# Worked Problems on a Nanobody Against a Cro/CI-Family Regulator

Trp56 is the landmark of this site: a broad aromatic side chain on a target helix that runs on through Thr57, Ile58 and Phe60. Just beyond it, a loop carries three acids in a row, Asp61, Glu62 and Glu63. The target is a Cro/CI-family transcriptional regulator from Lactobacillales, possibly a single domain of it. The binder is a nanobody, which meets its target mainly through three loops, CDR1 to CDR3. Both chains are numbered sequentially.

Structures and outcomes here are computed; nobody has measured binding.

Target sequence: MNQWLKKKRESLGYTQESFAKEIGIAKTTYSSYEQGYRNPTVQTAKKMAKILQVPWTIFFDEEVLETYDF

Starting binder, the first incumbent: QVQLQESGGGLVQAGGSLRLSCAASGQTFGIFLMGWFRQAPGKEREFVALINLRGGDTYYADSVQGRFTISRDNAETTVYLQMNSLKPEDTAVYYCAAYQRSLRNPRDYTSYWGQGTQVTVSS

This is the structural model for those sequences.
Amino acid sequence: MNQWLKKKRESLGYTQESFAKEIGIAKTTYSSYEQGYRNPTVQTAKKMAKILQVPWTIFFDEEVLETYDF
Amino acid sequence: QVQLQESGGGLVQAGGSLRLSCAASGQTFGIFLMGWFRQAPGKEREFVALINLRGGDTYYADSVQGRFTISRDNAETTVYLQMNSLKPEDTAVYYCAAYQRSLRNPRDYTSYWGQGTQVTVSS
Repeated sequence: MNQWLKKKRESLGYTQESFAKEIGIAKTTYSSYEQGYRNPTVQTAKKMAKILQVPWTIFFDEEVLETYDF
Repeated sequence: QVQLQESGGGLVQAGGSLRLSCAASGQTFGIFLMGWFRQAPGKEREFVALINLRGGDTYYADSVQGRFTISRDNAETTVYLQMNSLKPEDTAVYYCAAYQRSLRNPRDYTSYWGQGTQVTVSS
């Protein structure tokens, strides 16, 4: 489960539904990213990263899951 | 400060295989993610494969999943792309990328790119 992603989305005032809409993907697809079932494509990661104001590489950085505290 | 050198490109028949290499040199401390992107004429550069150098997790574009394998050399900061079952659609310039963590701010990174190596797949 990607707690950093959930925390960052919530800090910007998005629900899963409103964030997914902003990115242009289904809510269920976005939910799978927060739950850790799927990784986004690099293209989708870059879209999310722009809104979240994080580097897109965070989605592929195993240390972020252990060290980030938002 | 980090230089990337690709090699292994060339001309190959459809169904054939190639192995690309990318060696990072210079100040390589903090490189945590390396991979491959490609660009065909008239198209945007697209993601091919990534490898996380700490845990070894790999990521692939759907179009290459099952045919391409990214791997690394434990002794040096070098990654490989084994490309099997090549198709004419794989024809592109392949670029190596490396992502280096900032020592002052671990949320930041510097990206480095090679000059590219041409892969041409004939039918």

In each problem, a candidate carries one or more mutations and is compared with the incumbent, the best design so far.

## 1. Positions 52, 54 and 101

Problem. The candidate combines asparagine 52 to aspartate and arginine 54 to asparagine, both in CDR2, with arginine 101 to phenylalanine in CDR3. Does the binder now bind the target more or less avidly?

Solution. Less avidly, by prediction, so the incumbent stays. Neither design has a clear modelled pose, so contacts cannot explain the result. The candidate does lose two positive charges and gain a negative one, which may suit an acidic target surface poorly.

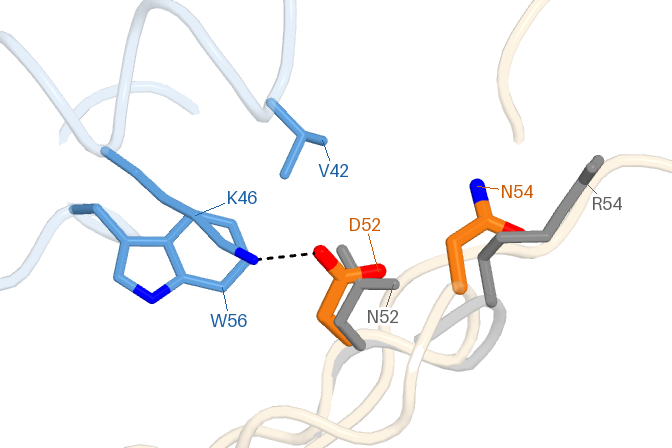
Asparagine 52 to aspartate and arginine 54 to asparagine, old side chains gray and new ones orange, near target Val42, Lys46 and Trp56 in blue. The close-ups each come from a single predicted structure, whose polar contacts are dashed; some don't hold up in repeat predictions, and the text doesn't count them.

## 2. Positions 54, 59 and 106

Problem. Arginine 54 to phenylalanine and tyrosine 59 to tryptophan fall in CDR2, proline 106 to leucine in CDR3. Would this candidate be preferred over the incumbent for engaging the target?

Solution. No; neither is predicted to bind better, and the incumbent stays. Again there is no clear pose on either side, so the tie says little about any single mutation.

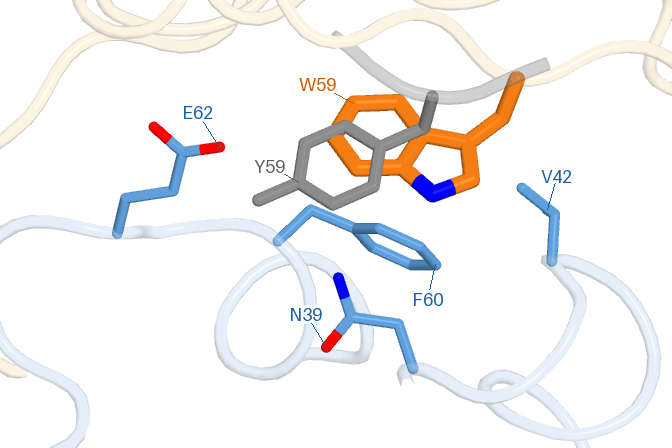
Tyrosine 59 to tryptophan, with target Asn39, Val42, Phe60 and Glu62.

## 3. Positions 32, 50 and 54

Problem. The mutations are phenylalanine 32 to leucine in CDR1, and leucine 50 to glycine and arginine 54 to tyrosine in CDR2. Is the candidate worse at binding than the incumbent?

Solution. Yes, worse, according to the model, and it is set aside. No clear pose is available to show why. Two of the changes trim hydrophobic side chains, which may cost packing, but the three effects cannot be separated.

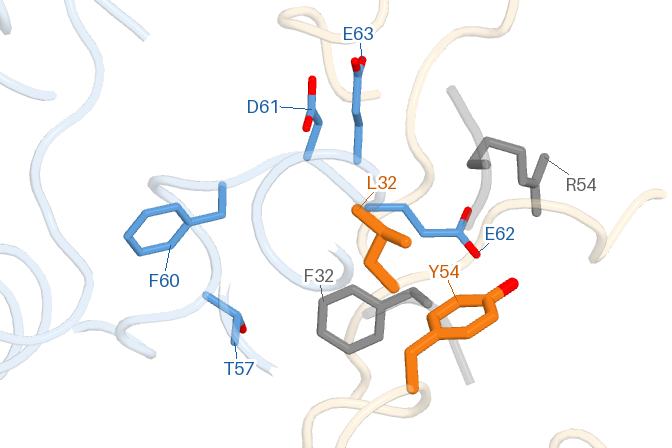
Phenylalanine 32 to leucine and arginine 54 to tyrosine, near target Thr57, Phe60, Asp61, Glu62 and Glu63.

## 4. Position 107

Problem. One mutation, arginine 107 to alanine, falls in CDR3. True or false: it makes the nanobody a weaker binder of the target.

Solution. False; it becomes a stronger binder by prediction, and the candidate is the new incumbent. A clear pose now appears, in which Ala107 rests against the target's Tyr68 and Phe70. A small, uncharged side chain probably suits this aromatic patch better than a long, charged one.

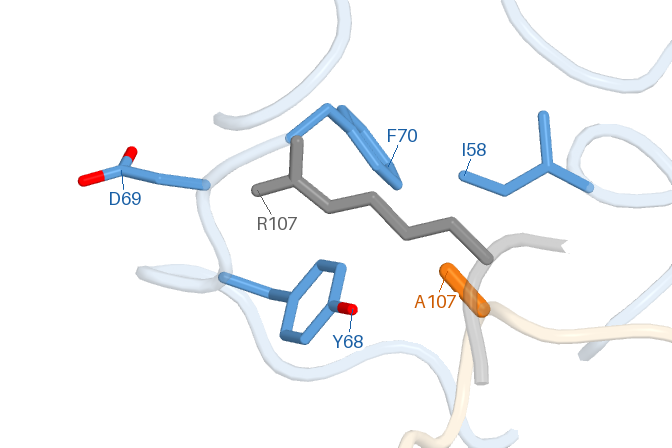
Arginine 107 to alanine, with target Ile58, Tyr68, Asp69 and Phe70.

## 5. Positions 50, 101 and 106

Problem. Leucine 50 to arginine in CDR2 joins arginine 101 to histidine and proline 106 to serine in CDR3. Do these mutations confer improved recognition of the target?

Solution. No, predicted recognition worsens greatly, and the incumbent stays. In the incumbent, Leu50 packs against the target's Trp56, Arg101 forms salt bridges with Asp61 and Glu63, and Pro106 lightly touches Asp61 and Tyr68. The candidate has no clear pose. Weakening the positive charge at 101 may contribute, but the mutations came together.

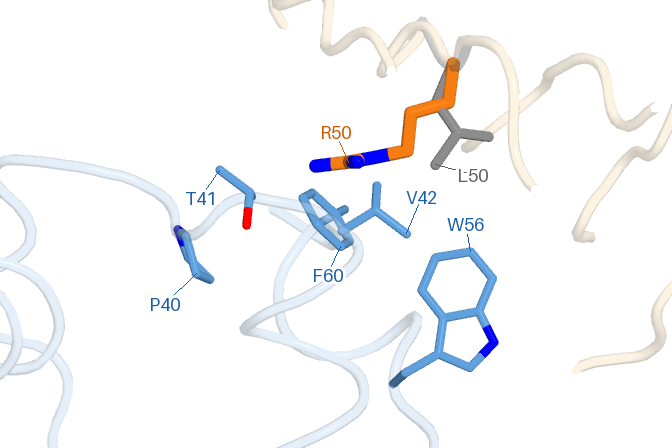
Leucine 50 to arginine, laid onto the earlier design's pose, near target Pro40, Thr41, Val42, Trp56 and Phe60.

## 6. Position 59

Problem. Tyrosine 59 to isoleucine is a lone mutation in CDR2. Does the candidate gain or lose affinity for the target?

Solution. It loses a great deal of predicted affinity, so the incumbent stays. Tyr59 hydrogen-bonds to the target's Asn39 and packs on Asn39 and Phe60; with isoleucine, the clear pose disappears. Isoleucine has neither the hydroxyl nor the aromatic ring, which likely explains the loss.

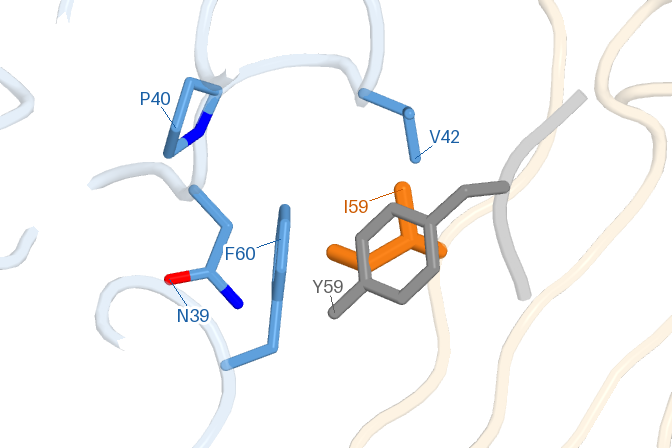
Tyrosine 59 to isoleucine, with target Asn39, Pro40, Val42 and Phe60.

## 7. Positions 33, 106 and 107

Problem. Leucine 33 to lysine is in CDR1; proline 106 to histidine and alanine 107 to leucine are in CDR3. Does the binder bind more or less avidly?

Solution. Far less avidly, the model says, and the candidate is dropped. The incumbent's Leu33 packs on the target's Thr57 and Phe60, Pro106 makes slight contact with Asp61 and Tyr68, and Ala107 sits on Tyr68 and Phe70. No clear pose survives. A charged lysine in place of greasy Leu33 is one plausible cause among three.

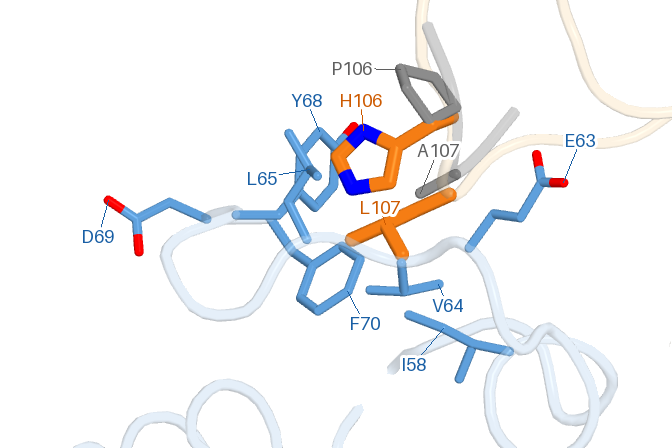
Alanine 107 to leucine and proline 106 to histidine, laid onto the earlier design's pose, near target Ile58, Tyr68 and Phe70.

## 8. Positions 55, 57 and 59

Problem. All three mutations lie in CDR2: glycine 55 to lysine, aspartate 57 to leucine and tyrosine 59 to phenylalanine. Would the candidate be preferred over the incumbent?

Solution. No, the incumbent is predicted to bind better and remains in place. There, Gly55 grazes the target's Glu62, Asp57 sits near that same acid with a like charge, and Tyr59 bonds to Asn39 and packs on Phe60. The candidate has no clear pose. Removing the tyrosine's hydroxyl may hurt, though its share is unknown.

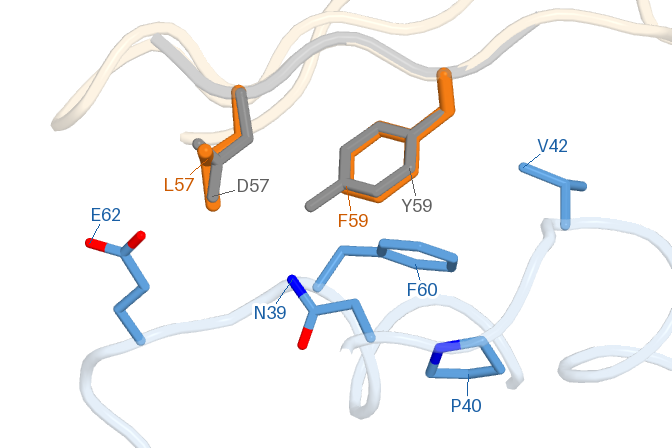
Tyrosine 59 to phenylalanine and aspartate 57 to leucine, laid onto the earlier design's pose, near target Asn39, Phe60 and Glu62.

## 9. Position 107

Problem. Alanine 107 to asparagine is the only mutation. Is the candidate worse at binding than the incumbent?

Solution. Yes, worse by prediction, and the incumbent stays. Ala107 packs on the target's Tyr68 and Phe70, whereas Asn107 only grazes Pro55 and Asp69. Nearby, the binder's Asn105 loses a hydrogen bond to Tyr68, and its Tyr109 loses one to Asp61 along with packing on Ile58. New contacts from Phe32, Asn52 and Gly55 do not make up for this. The larger, polar side chain probably fits the aromatic patch less well.

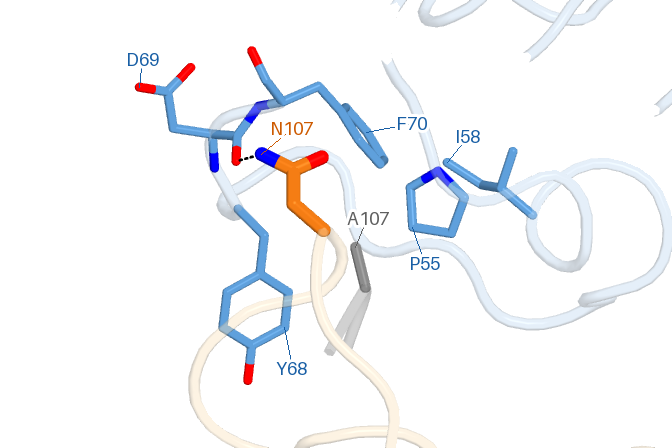
Alanine 107 to asparagine, with target Pro55, Ile58, Tyr68, Asp69 and Phe70.

## 10. Positions 55, 99 and 101

Problem. Glycine 55 to asparagine in CDR2 comes with tyrosine 99 to phenylalanine and arginine 101 to aspartate in CDR3. True or false: together they make a weaker binder.

Solution. False; the prediction is a stronger binder, and all three mutations carry forward. Asn55 gains a hydrogen bond to the target's Glu62, and Phe99 keeps Tyr99's packing on Trp56 and Thr57. Asp101, however, gives up salt bridges to Asp61 and Glu63 and sits near Asp61 with a like charge. The binder's Arg54 gains a salt bridge to Asp61, which may compensate in part. No single mutation can be credited.

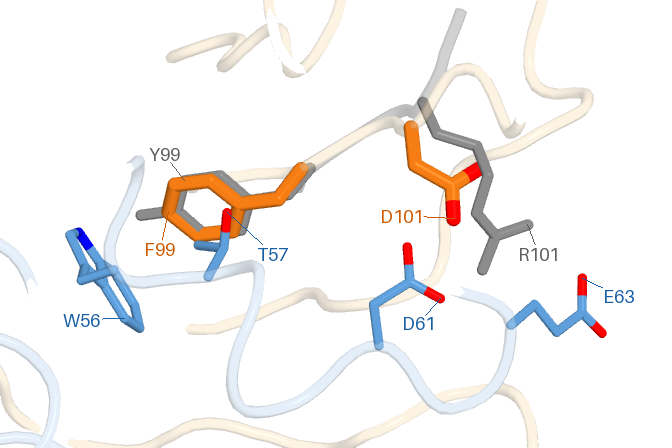
Arginine 101 to aspartate and tyrosine 99 to phenylalanine, with target Trp56, Thr57, Asp61 and Glu63.

## 11. Position 59

Problem. Tyrosine 59 to phenylalanine, seen earlier in a group, is now alone. Does it confer improved recognition of the target?

Solution. No, predicted recognition worsens, and the incumbent stays. Phe59 still packs on the target's Phe60 and also reaches Asn39, but the hydrogen bond to Asn39 is gone. Since only the hydroxyl is removed, its loss is the likeliest reason.

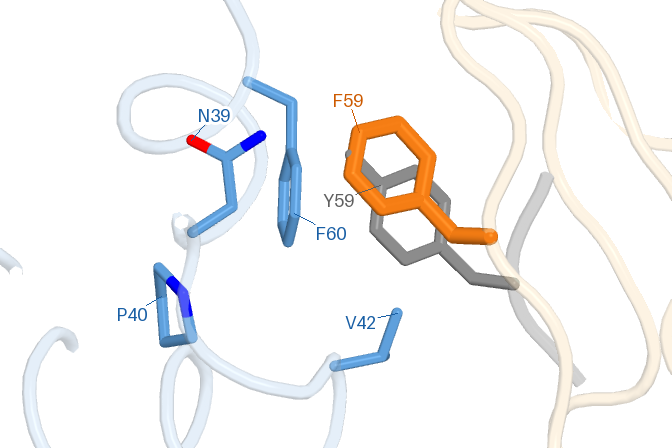
Tyrosine 59 to phenylalanine, with target Asn39, Pro40, Val42 and Phe60.

## 12. Positions 57, 59 and 104

Problem. Aspartate 57 to leucine and tyrosine 59 to histidine are in CDR2, arginine 104 to methionine in CDR3. Does the candidate gain or lose affinity?

Solution. Neither; predicted affinity is about the same, and the incumbent is kept. His59 still packs on the target's Phe60 but loses the hydrogen bond to Asn39. Residue 57 only grazes Asn39 before and after, and residue 104 has no steady contact either way. The contacts do not show what offsets the lost bond.

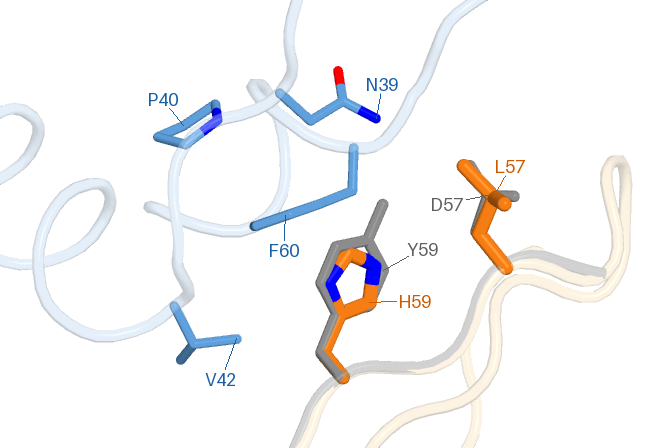
Tyrosine 59 to histidine and aspartate 57 to leucine, with target Asn39, Pro40, Val42 and Phe60.

## 13. Position 55

Problem. Asparagine 55 to aspartate is a single mutation in CDR2. Does the binder bind more or less avidly?

Solution. Far less avidly, by prediction, so the incumbent stays. Asn55 hydrogen-bonds to the target's Glu62 and packs on it; with Asp55, no clear pose remains. Placing a negative charge beside an acid probably causes repulsion.

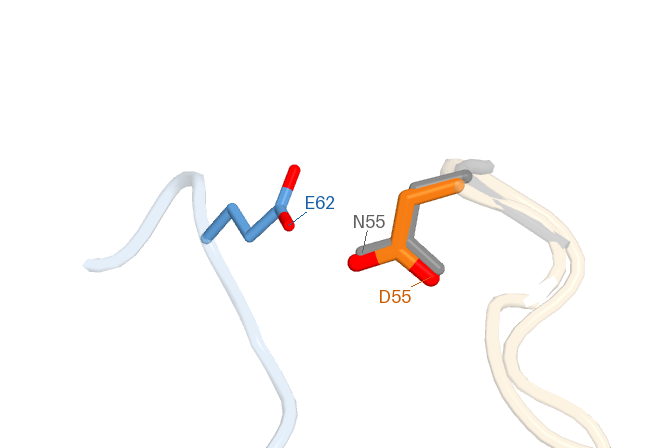
Asparagine 55 to aspartate, laid onto the earlier design's pose, beside target Glu62.

## 14. Position 52

Problem. Asparagine 52 to arginine is a single mutation in CDR2. Would the candidate be preferred over the incumbent?

Solution. Yes, it is predicted to bind better and becomes the incumbent. Asn52 hydrogen-bonds to the backbone of the target's Phe60; Arg52 instead packs on Phe60 and Glu62 and forms a salt bridge with Glu62. The binder's Arg54 loses its salt bridge to Asp61, yet the exchange seems favorable, plausibly because the new positive charge meets an acid.

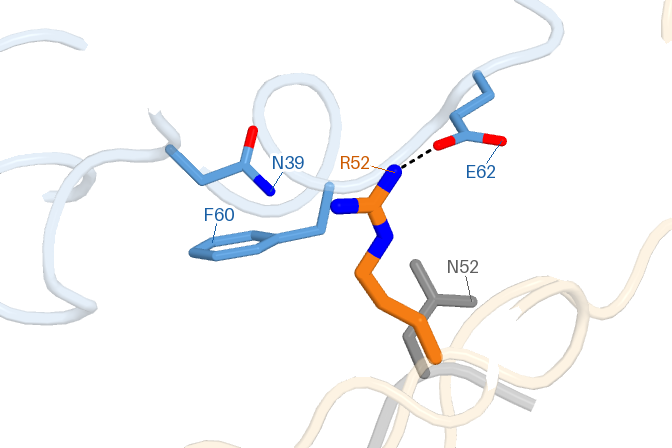
Asparagine 52 to arginine, with target Asn39, Phe60 and Glu62.

## 15. Positions 33, 59 and 103

Problem. The candidate has leucine 33 to phenylalanine in CDR1, tyrosine 59 to leucine in CDR2 and leucine 103 to lysine in CDR3. Is it worse at binding than the incumbent?

Solution. Yes, much worse in the model, and it is discarded. The incumbent's Leu33 packs on the target's Thr57 and Phe60, Tyr59 bonds to Asn39 and packs on Phe60, and Leu103 packs on Glu63. The clear pose is lost. Leucine at 59 lacks both hydroxyl and ring, a likely but unisolated cause.

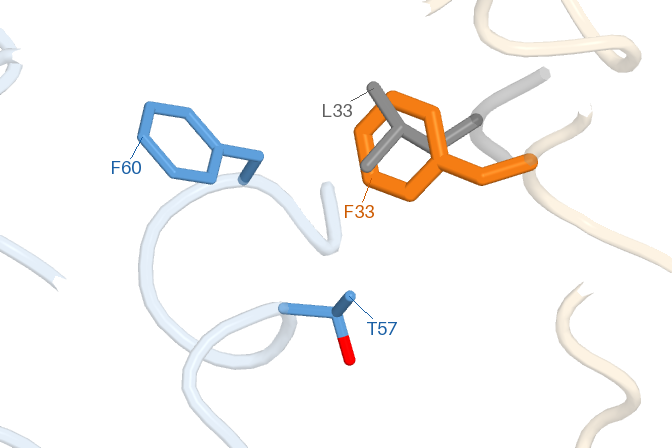
Leucine 33 to phenylalanine, with target Thr57 and Phe60.

## 16. Positions 55, 101 and 103

Problem. Asparagine 55 to serine is in CDR2; aspartate 101 to arginine and leucine 103 to isoleucine are in CDR3. True or false: these mutations make a weaker binder.

Solution. False; a stronger binder is predicted, and all three carry forward. Arg101 forms salt bridges with the target's Asp61 and Glu63, where Asp101 had a like charge near Asp61. Ser55 hydrogen-bonds to Glu62 through both side chain and backbone. Ile103 loses Leu103's contact with Glu63, and Asn105 loses several contacts. Restoring positive charge among acids likely helps, though the mutations are not separated.

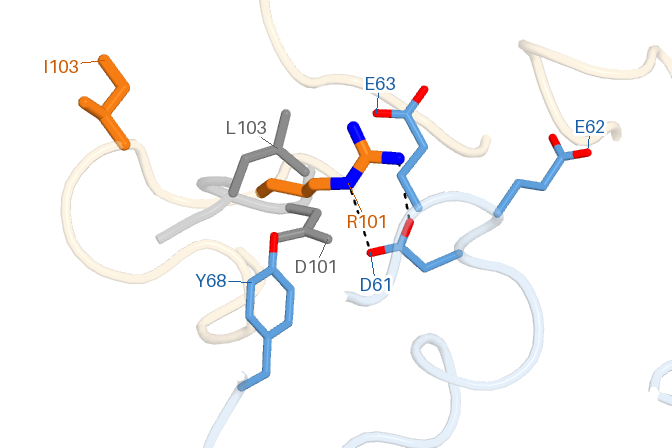
Aspartate 101 to arginine and leucine 103 to isoleucine, with target Asp61, Glu62, Glu63 and Tyr68.

## 17. Positions 32, 55 and 107

Problem. Phenylalanine 32 to tyrosine, serine 55 to lysine and alanine 107 to leucine change one residue in each CDR. Do they confer improved recognition?

Solution. No, predicted recognition is far worse, and the incumbent stays. Yet Tyr32 gains hydrogen bonds at the target's Thr57, and Leu107 packs on more residues than Ala107: Ile58, Val64 and Tyr68 as well as Phe70. Lys55 packs on Glu62 but loses Ser55's hydrogen bonds, and Arg54 loses its contacts with Glu62 and Glu63 noted for the backbone bond and packing. These losses do not fully explain so large a drop.

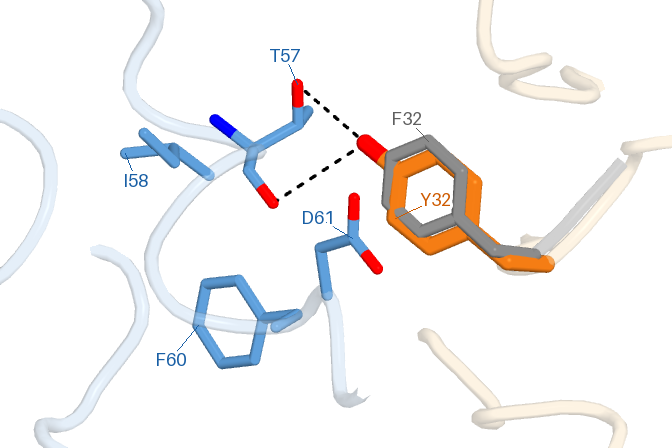
Phenylalanine 32 to tyrosine, with target Thr57, Ile58, Phe60 and Asp61.

## 18. Positions 54, 107 and 109

Problem. Arginine 54 to leucine is in CDR2; alanine 107 to glycine and tyrosine 109 to glutamine are in CDR3. Does the candidate gain or lose affinity?

Solution. It loses predicted affinity, and the incumbent stays. Leu54 keeps its backbone hydrogen bond to the target's Glu62 but not Arg54's salt bridge to Glu63. Gly107 has only slight contacts. Gln109 keeps a hydrogen bond to Asp61 and gains others at Thr57 and Ile58, but no longer packs on Pro55. The lost charge pairing may matter; the shares are unknown.

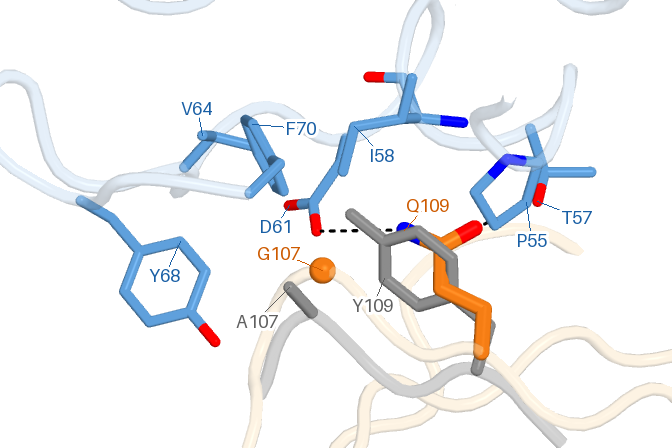
Tyrosine 109 to glutamine and alanine 107 to glycine, with target Pro55, Thr57, Ile58, Asp61, Tyr68 and Phe70.

## The final design

The candidate from problem 16 is the overall best, predicted to bind far better than the start. It differs there by Arg52, Ser55, Phe99, Ile103 and Ala107; position 101 is arginine again.

Final binder: QVQLQESGGGLVQAGGSLRLSCAASGQTFGIFLMGWFRQAPGKEREFVALIRLRSGDTYYADSVQGRFTISRDNAETTVYLQMNSLKPEDTAVYYCAAFQRSIRNPADYTSYWGQGTQVTVSS

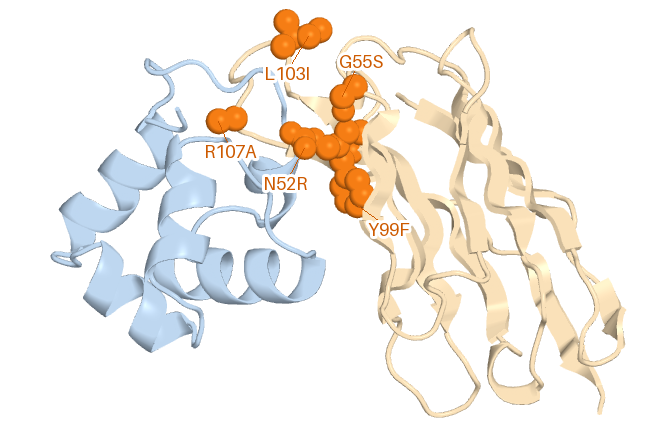
The whole final complex, target pale blue and binder pale orange, with side chains that differ from the start as orange spheres.

## What this target wants from a binder

The predictions favor positive charge facing the acidic loop. Arg52 has the clearest support, since it improves the design alone. Arg101 and Arg54 pair with the acids too, but their mutations always came in groups, and one group with Asp101 even improved. Position 55, beside Glu62, favors a small, uncharged polar residue: aspartate alone is very damaging, and both groups containing lysine fare worse.

Tyrosine is the best-supported choice at 59, joining a hydrogen bond to Asn39 with packing on Phe60. Phenylalanine and isoleucine each cost affinity alone, while histidine is tolerated within a group. At 107, near Tyr68 and Phe70, alanine beats arginine and asparagine directly; leucine and glycine appear only in losing groups.

Around Trp56, Thr57 and Phe60, the final model relies on hydrophobic side chains: Phe32, Leu33, Leu50 and Phe99. Replacements at 32, 33 and 50 occur only in losing groups, so keeping these residues is prudent rather than proven. Above all, the predictions advise against adding negative charge beside the acids, or bulk at 107.